# Stepwise replacements in a minibinder against diphosphoinositol-polyphosphate diphosphatase

Target, from Flavobacteriaceae: MQTTFKNNRVIFLFMLSVVCFVPTSHAQELPFQQIESSHFHNLYKLNDNLYRSEQPSKKGMKDLESLGIQSVINFRRKPTDEQKLKGLDLELYNLPLKAGELDVDDIFTALQTIQQAEQPVLIHCWHGSDRTGAIVAASRMVFENWSKDKAIAEFTDKRFGYHKKMYPNLIPLLESLDVALLKSKLKAEL

Starting binder: DEDEKHRLKYGIIELMEKLAGIEKEKTGKVFNDDEIDDKFEKETQNKTREELYELYEYYKKLVEQ

Predicted structure:
């Protein structure tokens, strides 16, 4: 050890260079990446094919188009996006969901819509937290083979703002999913 | 400004859902999604920025009680 001081300095400099190169990978190690925009505060890239957000404004929809997003899935109970998308090259899917009454059939329909839509897809509700978060968790399990524990840990991450007191049903729903059956049904619909 | 109206509406529905959660915890009363959505739409539809700001402050005060 004492006789390798000069070697240790060279090794440490290389290691420090590699570490300095690698510290930017801290953002790459996260399963999700916040996309900065003055028109969003809850916009995240989840993978190459899927984004999540709060309700986009009209200017926010333009930002989504500029990101190369091809489709928008609206989980709100009202058709809130049509006027905001006017003049933009984005496909709209209205899939109204009730957060307090979300069930397995709703999850299947949402996953099927994501799978069939032109990708990348943005999914949203009002806050991008409850309905959107539950569908993201299901997509992690079904499309990316995440464990339920990992998907639910992401769902409950404070950055996304899940309203547990209002919608306590969502965690038991996610825990109860038959992931193998969902995968089988999604394959059969291809 | 439509951007500011959008931000105020985002804040209002967030406060309404927080308030519903507080009421559920305090009294056991449950609001379904339709009741919250319908109330939000009725109260925010065709409102000016100033009216939305007043509505935001109203709900903020209720949550902070």
């Amino acid at each position: 050890m004492q006789t390798t001081f000069k070697n240790n300095r060279v090794i440490f400099l290389f290691m420090l260079s590699v570490v300095c190169f690698v510290p930017t990978s801290h953002a790459q190690e996260l399963p999700f990446q916040q996309i900065e925009s003055s028109h969003f505060h809850n916009l995240y890239k989840l993978n190459d094919n899927l984004y999540r957000s709060e309700q986009p404004s009209k200017k926010g929809m333009k930002d989504l188009e500029s990101l190369g997003i091809q489709s928008v899935i609206n989980f709100r109970r009202k058709p809130t996006d049509e006027q905001k998308l006017k003049g933009l090259d984005l496909e709209l899917y209205n899939l109204p969901l009730k957060a307090g009454e979300l069930d397995v059939d709703d999850i299947f329909t949402a996953l099927q819509t994501i799978q069939q839509a032109e990708q990348p897809v943005l999914i949203h509700c009002w806050h991008g937290s409850d309905r959107t978060g539950a569908i993201v968790a299901a997509s992690r399990m079904v499309f990316e083979n995440w464990s339920k524990d990992k998907a639910i840990a992401e769902f409950t991450d404070k950055r996304f703002g899940y309203h547990k007191k209002m919608y306590p049903n969502l965690i038991p729903l996610l825990e109860s999913l038959d992931v193998a059956l969902l995968k089988s049904k999604l394959k059969a619909e291809l | 400004d439509e951007d500011e109206k959008h931000r105020l509406k985002y804040g209002i529905i967030e406060l309404m859902e927080k308030l519903a959660g507080i009421e559920k915890e305090k009294t056991g009363k449950v609001f379904n999604d339709d009741e919250i959505d319908d109330k939000f739409e009725k109260e925010t539809q065709n409102k000016t920025r100033e009216e939305l700001y007043e509505l935001y402050e109203y709900y903020k005060k209720l949550v902070e009680q």

All structures here are modelled, and all binding effects are predicted from those models rather than measured.

## Step 1: D to L at position 33, D to K at 38

The binder's D33 hydrogen-bonds to the target backbone at A99 and G100, while D38 pairs with target K78. The variant is predicted to lose affinity. It cannot be docked reliably, perhaps because two acids are lost beside a basic surface.

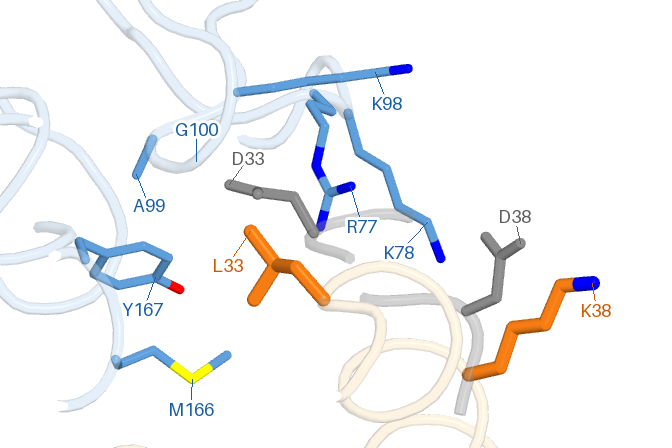
D to L at 33 and D to K at 38 near target K78 and A99, with old side chains gray, new ones orange and target residues blue. Dashes in these pictures mark polar contacts in a single prediction; only those that persist from model to model count as bonds in the text.

## Step 2: A to M at position 20, D to L at 38

A20 rests on target M166, and D38 pairs with target K78. The replacements appear to leave predicted binding unchanged and are not kept. M20 still meets M166 and L38 makes no lasting contact, so that salt bridge looks dispensable.

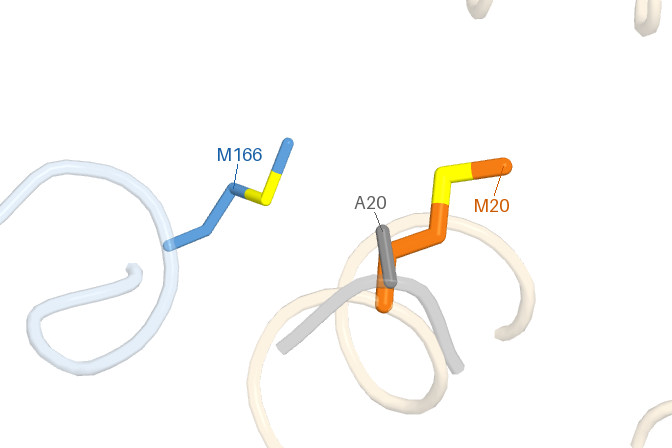
A to M at 20, with target M166.

## Step 3: E to Q at position 17, F to W at 40

Consider replacing E17, which hydrogen-bonds to target H127 and Y167, and F40, which lies against target W126. Predicted binding worsens sharply. No dependable binding mode emerges, leaving the cause unclear.

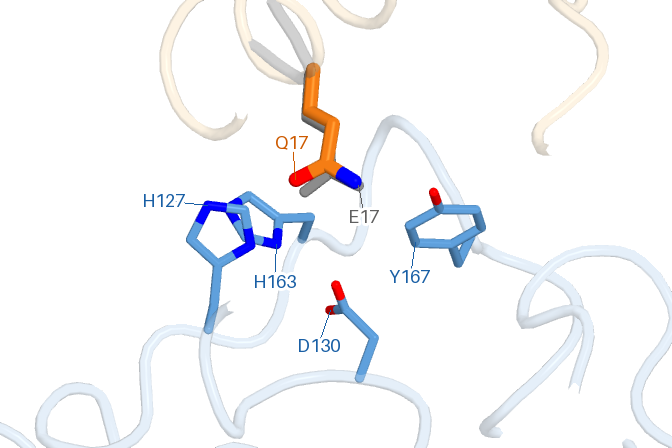
E to Q at 17, overlaid on the parent pose near target H127 and Y167.

## Step 4: G to A at position 21, F to R at 40

G21 only grazes target K165 and M166, while F40 contacts target W126. The predicted call is enhanced binding, making this the parent sequence. A21 now sits against M166, and R40 retains W126. Alanine may add packing and steady the first helix, though neither replacement is isolated.

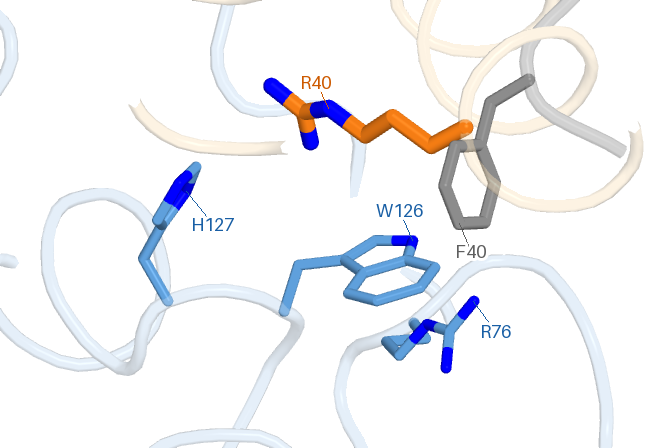
F to R at 40, with target R76, W126 and H127.

## Step 5: E to I at position 17, K to Q at 18, D to E at 37

E17 touches target H127, H163 and M166, K18 has no regular partner, and D37 pairs with target R131. Predicted affinity improves, and all three carry forward. I17 packs against H163 and M166, Q18 stays free, and E37 bridges target R76 as well as R131. A nonpolar group beside methionine and a longer-reaching acid could both help.

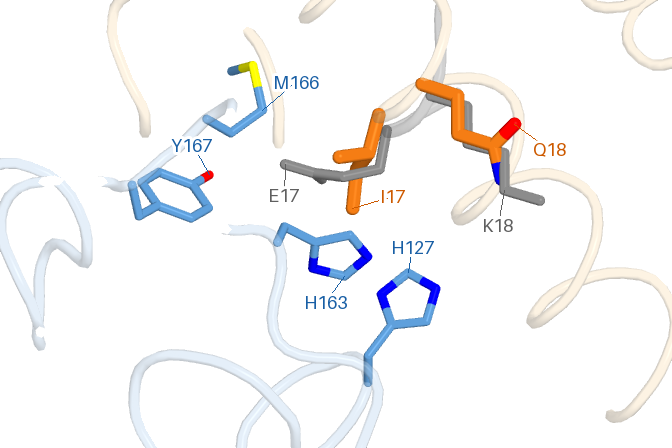
E to I at 17 and K to Q at 18, near target H163 and M166.

## Step 6: D to T at position 3, I to N at 17, E to R at 25

D3 hydrogen-bonds to target H39, I17 meets target H163 and M166, and E25 brushes target K165. Predicted affinity stands far below the parent's. The binder's placement becomes uncertain, with the loss of nonpolar packing at 17 one suspect.

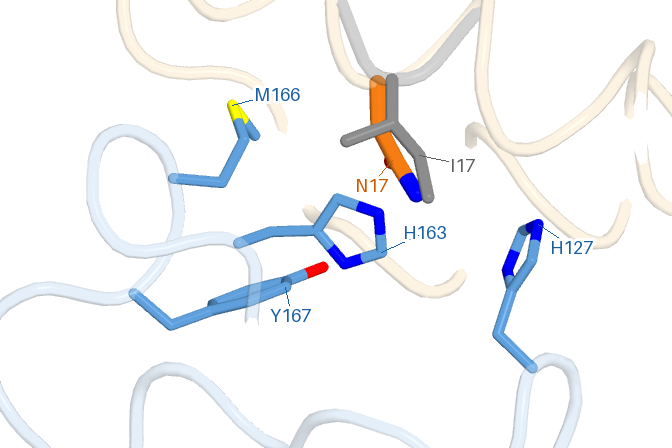
I to N at 17, overlaid on the parent pose near target H163 and M166.

## Step 7: Y to F at position 10, E to H at 14, R to L at 40

On the target, Y10 touches H41, E54 and H127, E14 engages H127 and H163, and R40 skims Y167. The variant is expected to gain affinity and becomes the parent sequence. F10 additionally reaches target N42 and W126, H14 keeps both histidine partners, and L40 meets W126. Better nonpolar packing around that tryptophan may explain the gain.

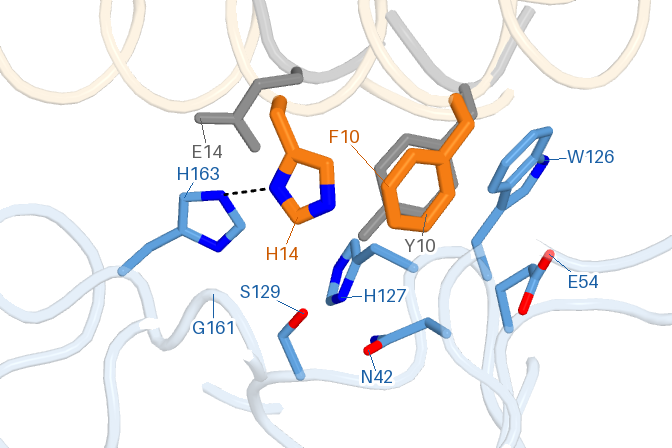
Y to F at 10 and E to H at 14, near target W126, H127 and H163.

## Step 8: A to Y at position 20, A to E at 21, D to A at 34

Both alanines lie against target M166, and D34 pairs with target R77. These replacements appear to impair predicted binding severely. Y20 and E21 still touch M166, but A34 cannot form the salt bridge, and binder H14 loses its hydrogen bond to target H163. Crowding or the missing acid may be responsible.

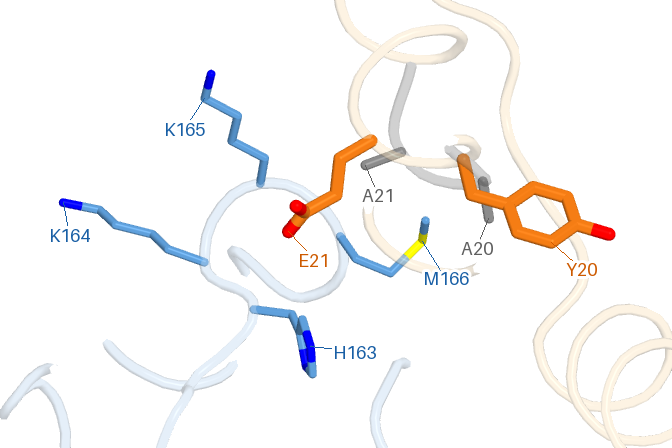
A to Y at 20 and A to E at 21, near target K165 and M166.

## Step 9: R to F at position 7, F to E at 10, I to V at 17

Consider replacing R7, which touches target H41, F10, nestled among target H41, E54 and W126, and I17, against target H163 and M166. Modelled binding becomes much worse. F7 and V17 keep those partners, but E10 gives up most of the ring's packing and sits near E54, suggesting charge repulsion.

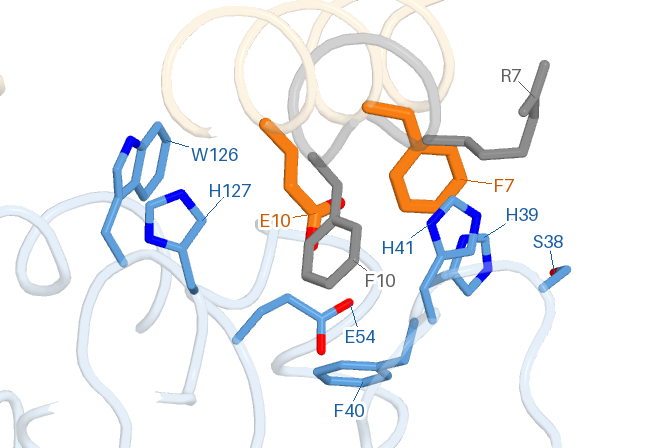
R to F at 7 and F to E at 10, with target H41 and E54.

## Step 10: E to R at position 37, D to M at 38

E37 bridges target R76 and R131, and D38 pairs with target K78. The predicted call is greatly reduced binding. The model finds no convincing arrangement. Since position 38 tolerated leucine earlier, an arginine facing two arginines is the likelier problem.

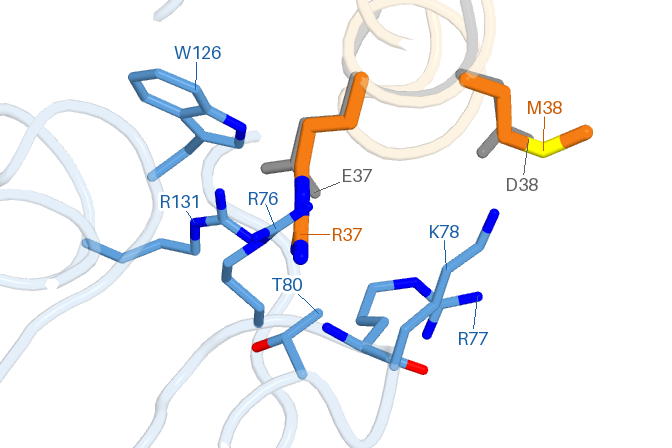
E to R at 37 and D to M at 38, overlaid on the parent pose near target R76, K78 and R131.

## Step 11: F to V at position 10, E to Q at 37

F10 occupies the patch around target H41, while E37 pairs with target R76 and R131. Predicted affinity is greatly diminished. V10 reaches only target W126, and Q37 offers hydrogen bonds in place of salt bridges. Lost ring area and lost charge may both matter.

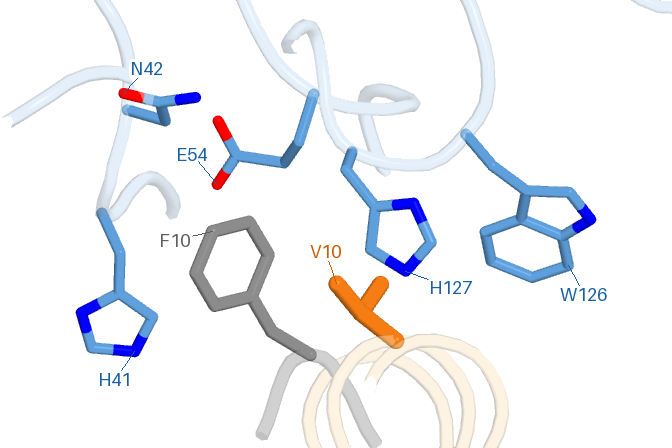
F to V at 10, with target H41, E54 and W126.

## Step 12: E to D at position 2, D to M at 33, E to P at 37

On the target, E2 pairs with K59, D33 engages A99, R131 and Y167, and E37 bridges R76 and R131. Computed affinity stands far below the parent's. No trustworthy complex results, plausibly because both acids at R131 disappear and proline disrupts the second helix.

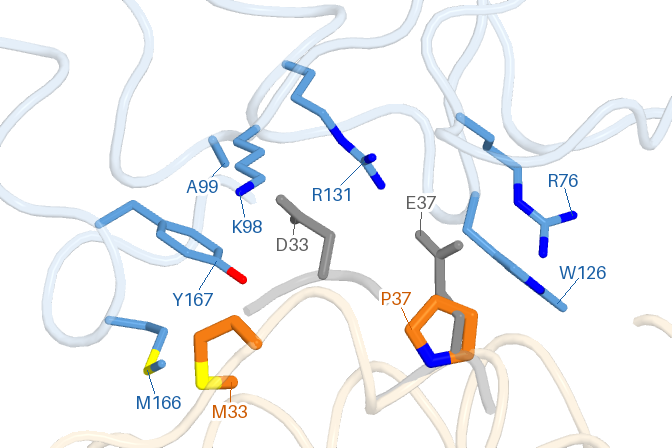
D to M at 33 and E to P at 37, overlaid on the parent pose near target A99 and R131.

## Step 13: E to K at position 2, F to W at 31, D to E at 34

E2 pairs with target K59, the loop residue F31 grazes target M166 and Y167, and D34 pairs with target R77. The variant is predicted to lose much affinity. K2 loses its partner, W31 remains marginal, and E34 keeps R77. Binder K9 and F10 slip off target W126, but the contacts don't clearly explain so large a drop.

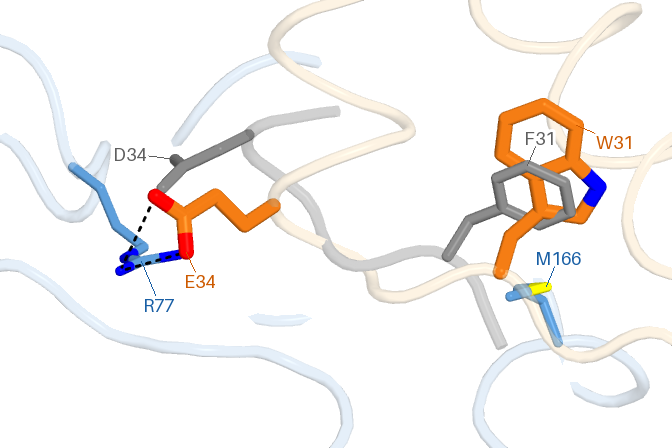
F to W at 31 and D to E at 34, with target M166 and R77.

## Step 14: R to A at position 7, E to D at 41

R7 touches target H41, while binder E41 has no consistent partner. The replacements appear to improve predicted binding and carry forward. A7 still meets H41, and D41 pairs with target K78. That salt bridge may contribute, although binder D33 loses one with target R131.

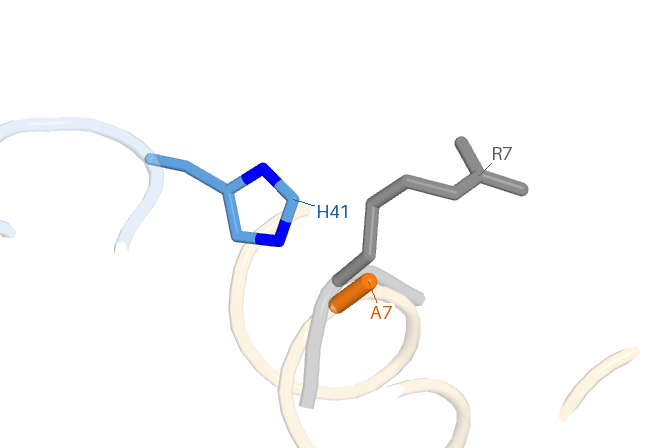
R to A at 7, with target H41.

## Step 15: I to L at position 17, A to V at 20, L to F at 40

Consider replacing I17 and A20, both against target M166, and L40, against target W126. Predicted binding stays about the same, so the parent sequence remains. All three keep their partners, suggesting these sites accept similar nonpolar side chains.

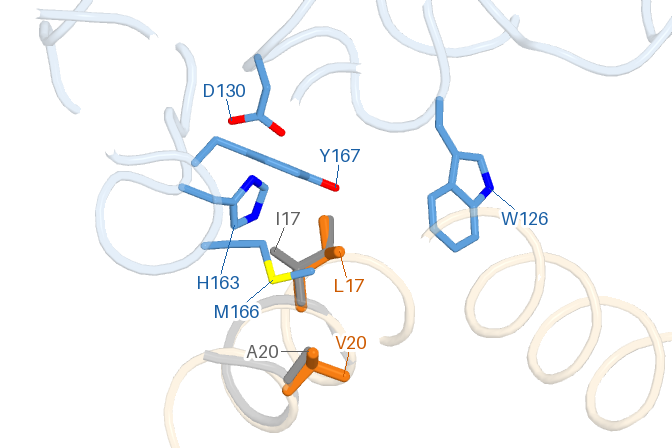
I to L at 17 and A to V at 20, near target H163 and M166.

## The resulting design

The best design combines steps 4, 5, 7 and 14. It is predicted to bind far better than the start, with a confidently modelled interface.

Final binder: DEDEKHALKFGIIHLMIQLAAIEKEKTGKVFNDDEIEDKLDKETQNKTREELYELYEYYKKLVEQ

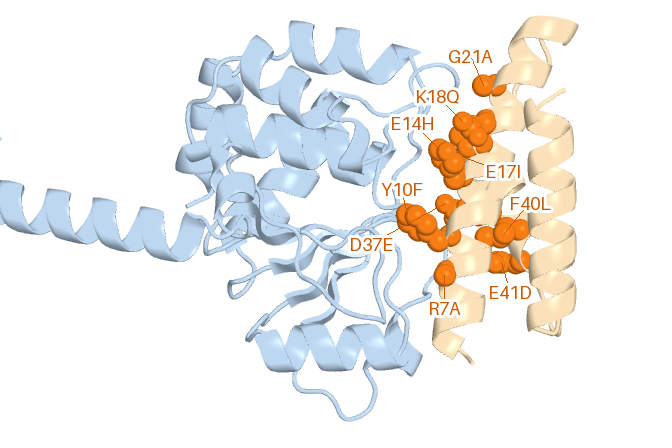
The final complex, with the target pale blue, the binder pale orange and changed side chains as orange spheres.

## What this target wants

Because replacements came in groups, individual preferences are inferences. On the binder's first helix, the predictions favor phenylalanine at 10 against target H41, N42, E54 and H127, and histidine at 14 beside target H127 and H163. Near target M166, they favor isoleucine or leucine at 17 and alanine at 21, while 20 accepts alanine, valine or methionine.

On the second helix, they favor acids facing the target's basic surface: D33 by R131 and the A99 backbone, D34 at R77, E37 between R76 and R131, and D41 at K78. The acid at 38 seems less important. Leucine or phenylalanine at 40 suits target W126.

The predictions argue against shrinking or charging position 10, amides at 17, added bulk at 20 and 21 together, and removing the acid at 33 or 37.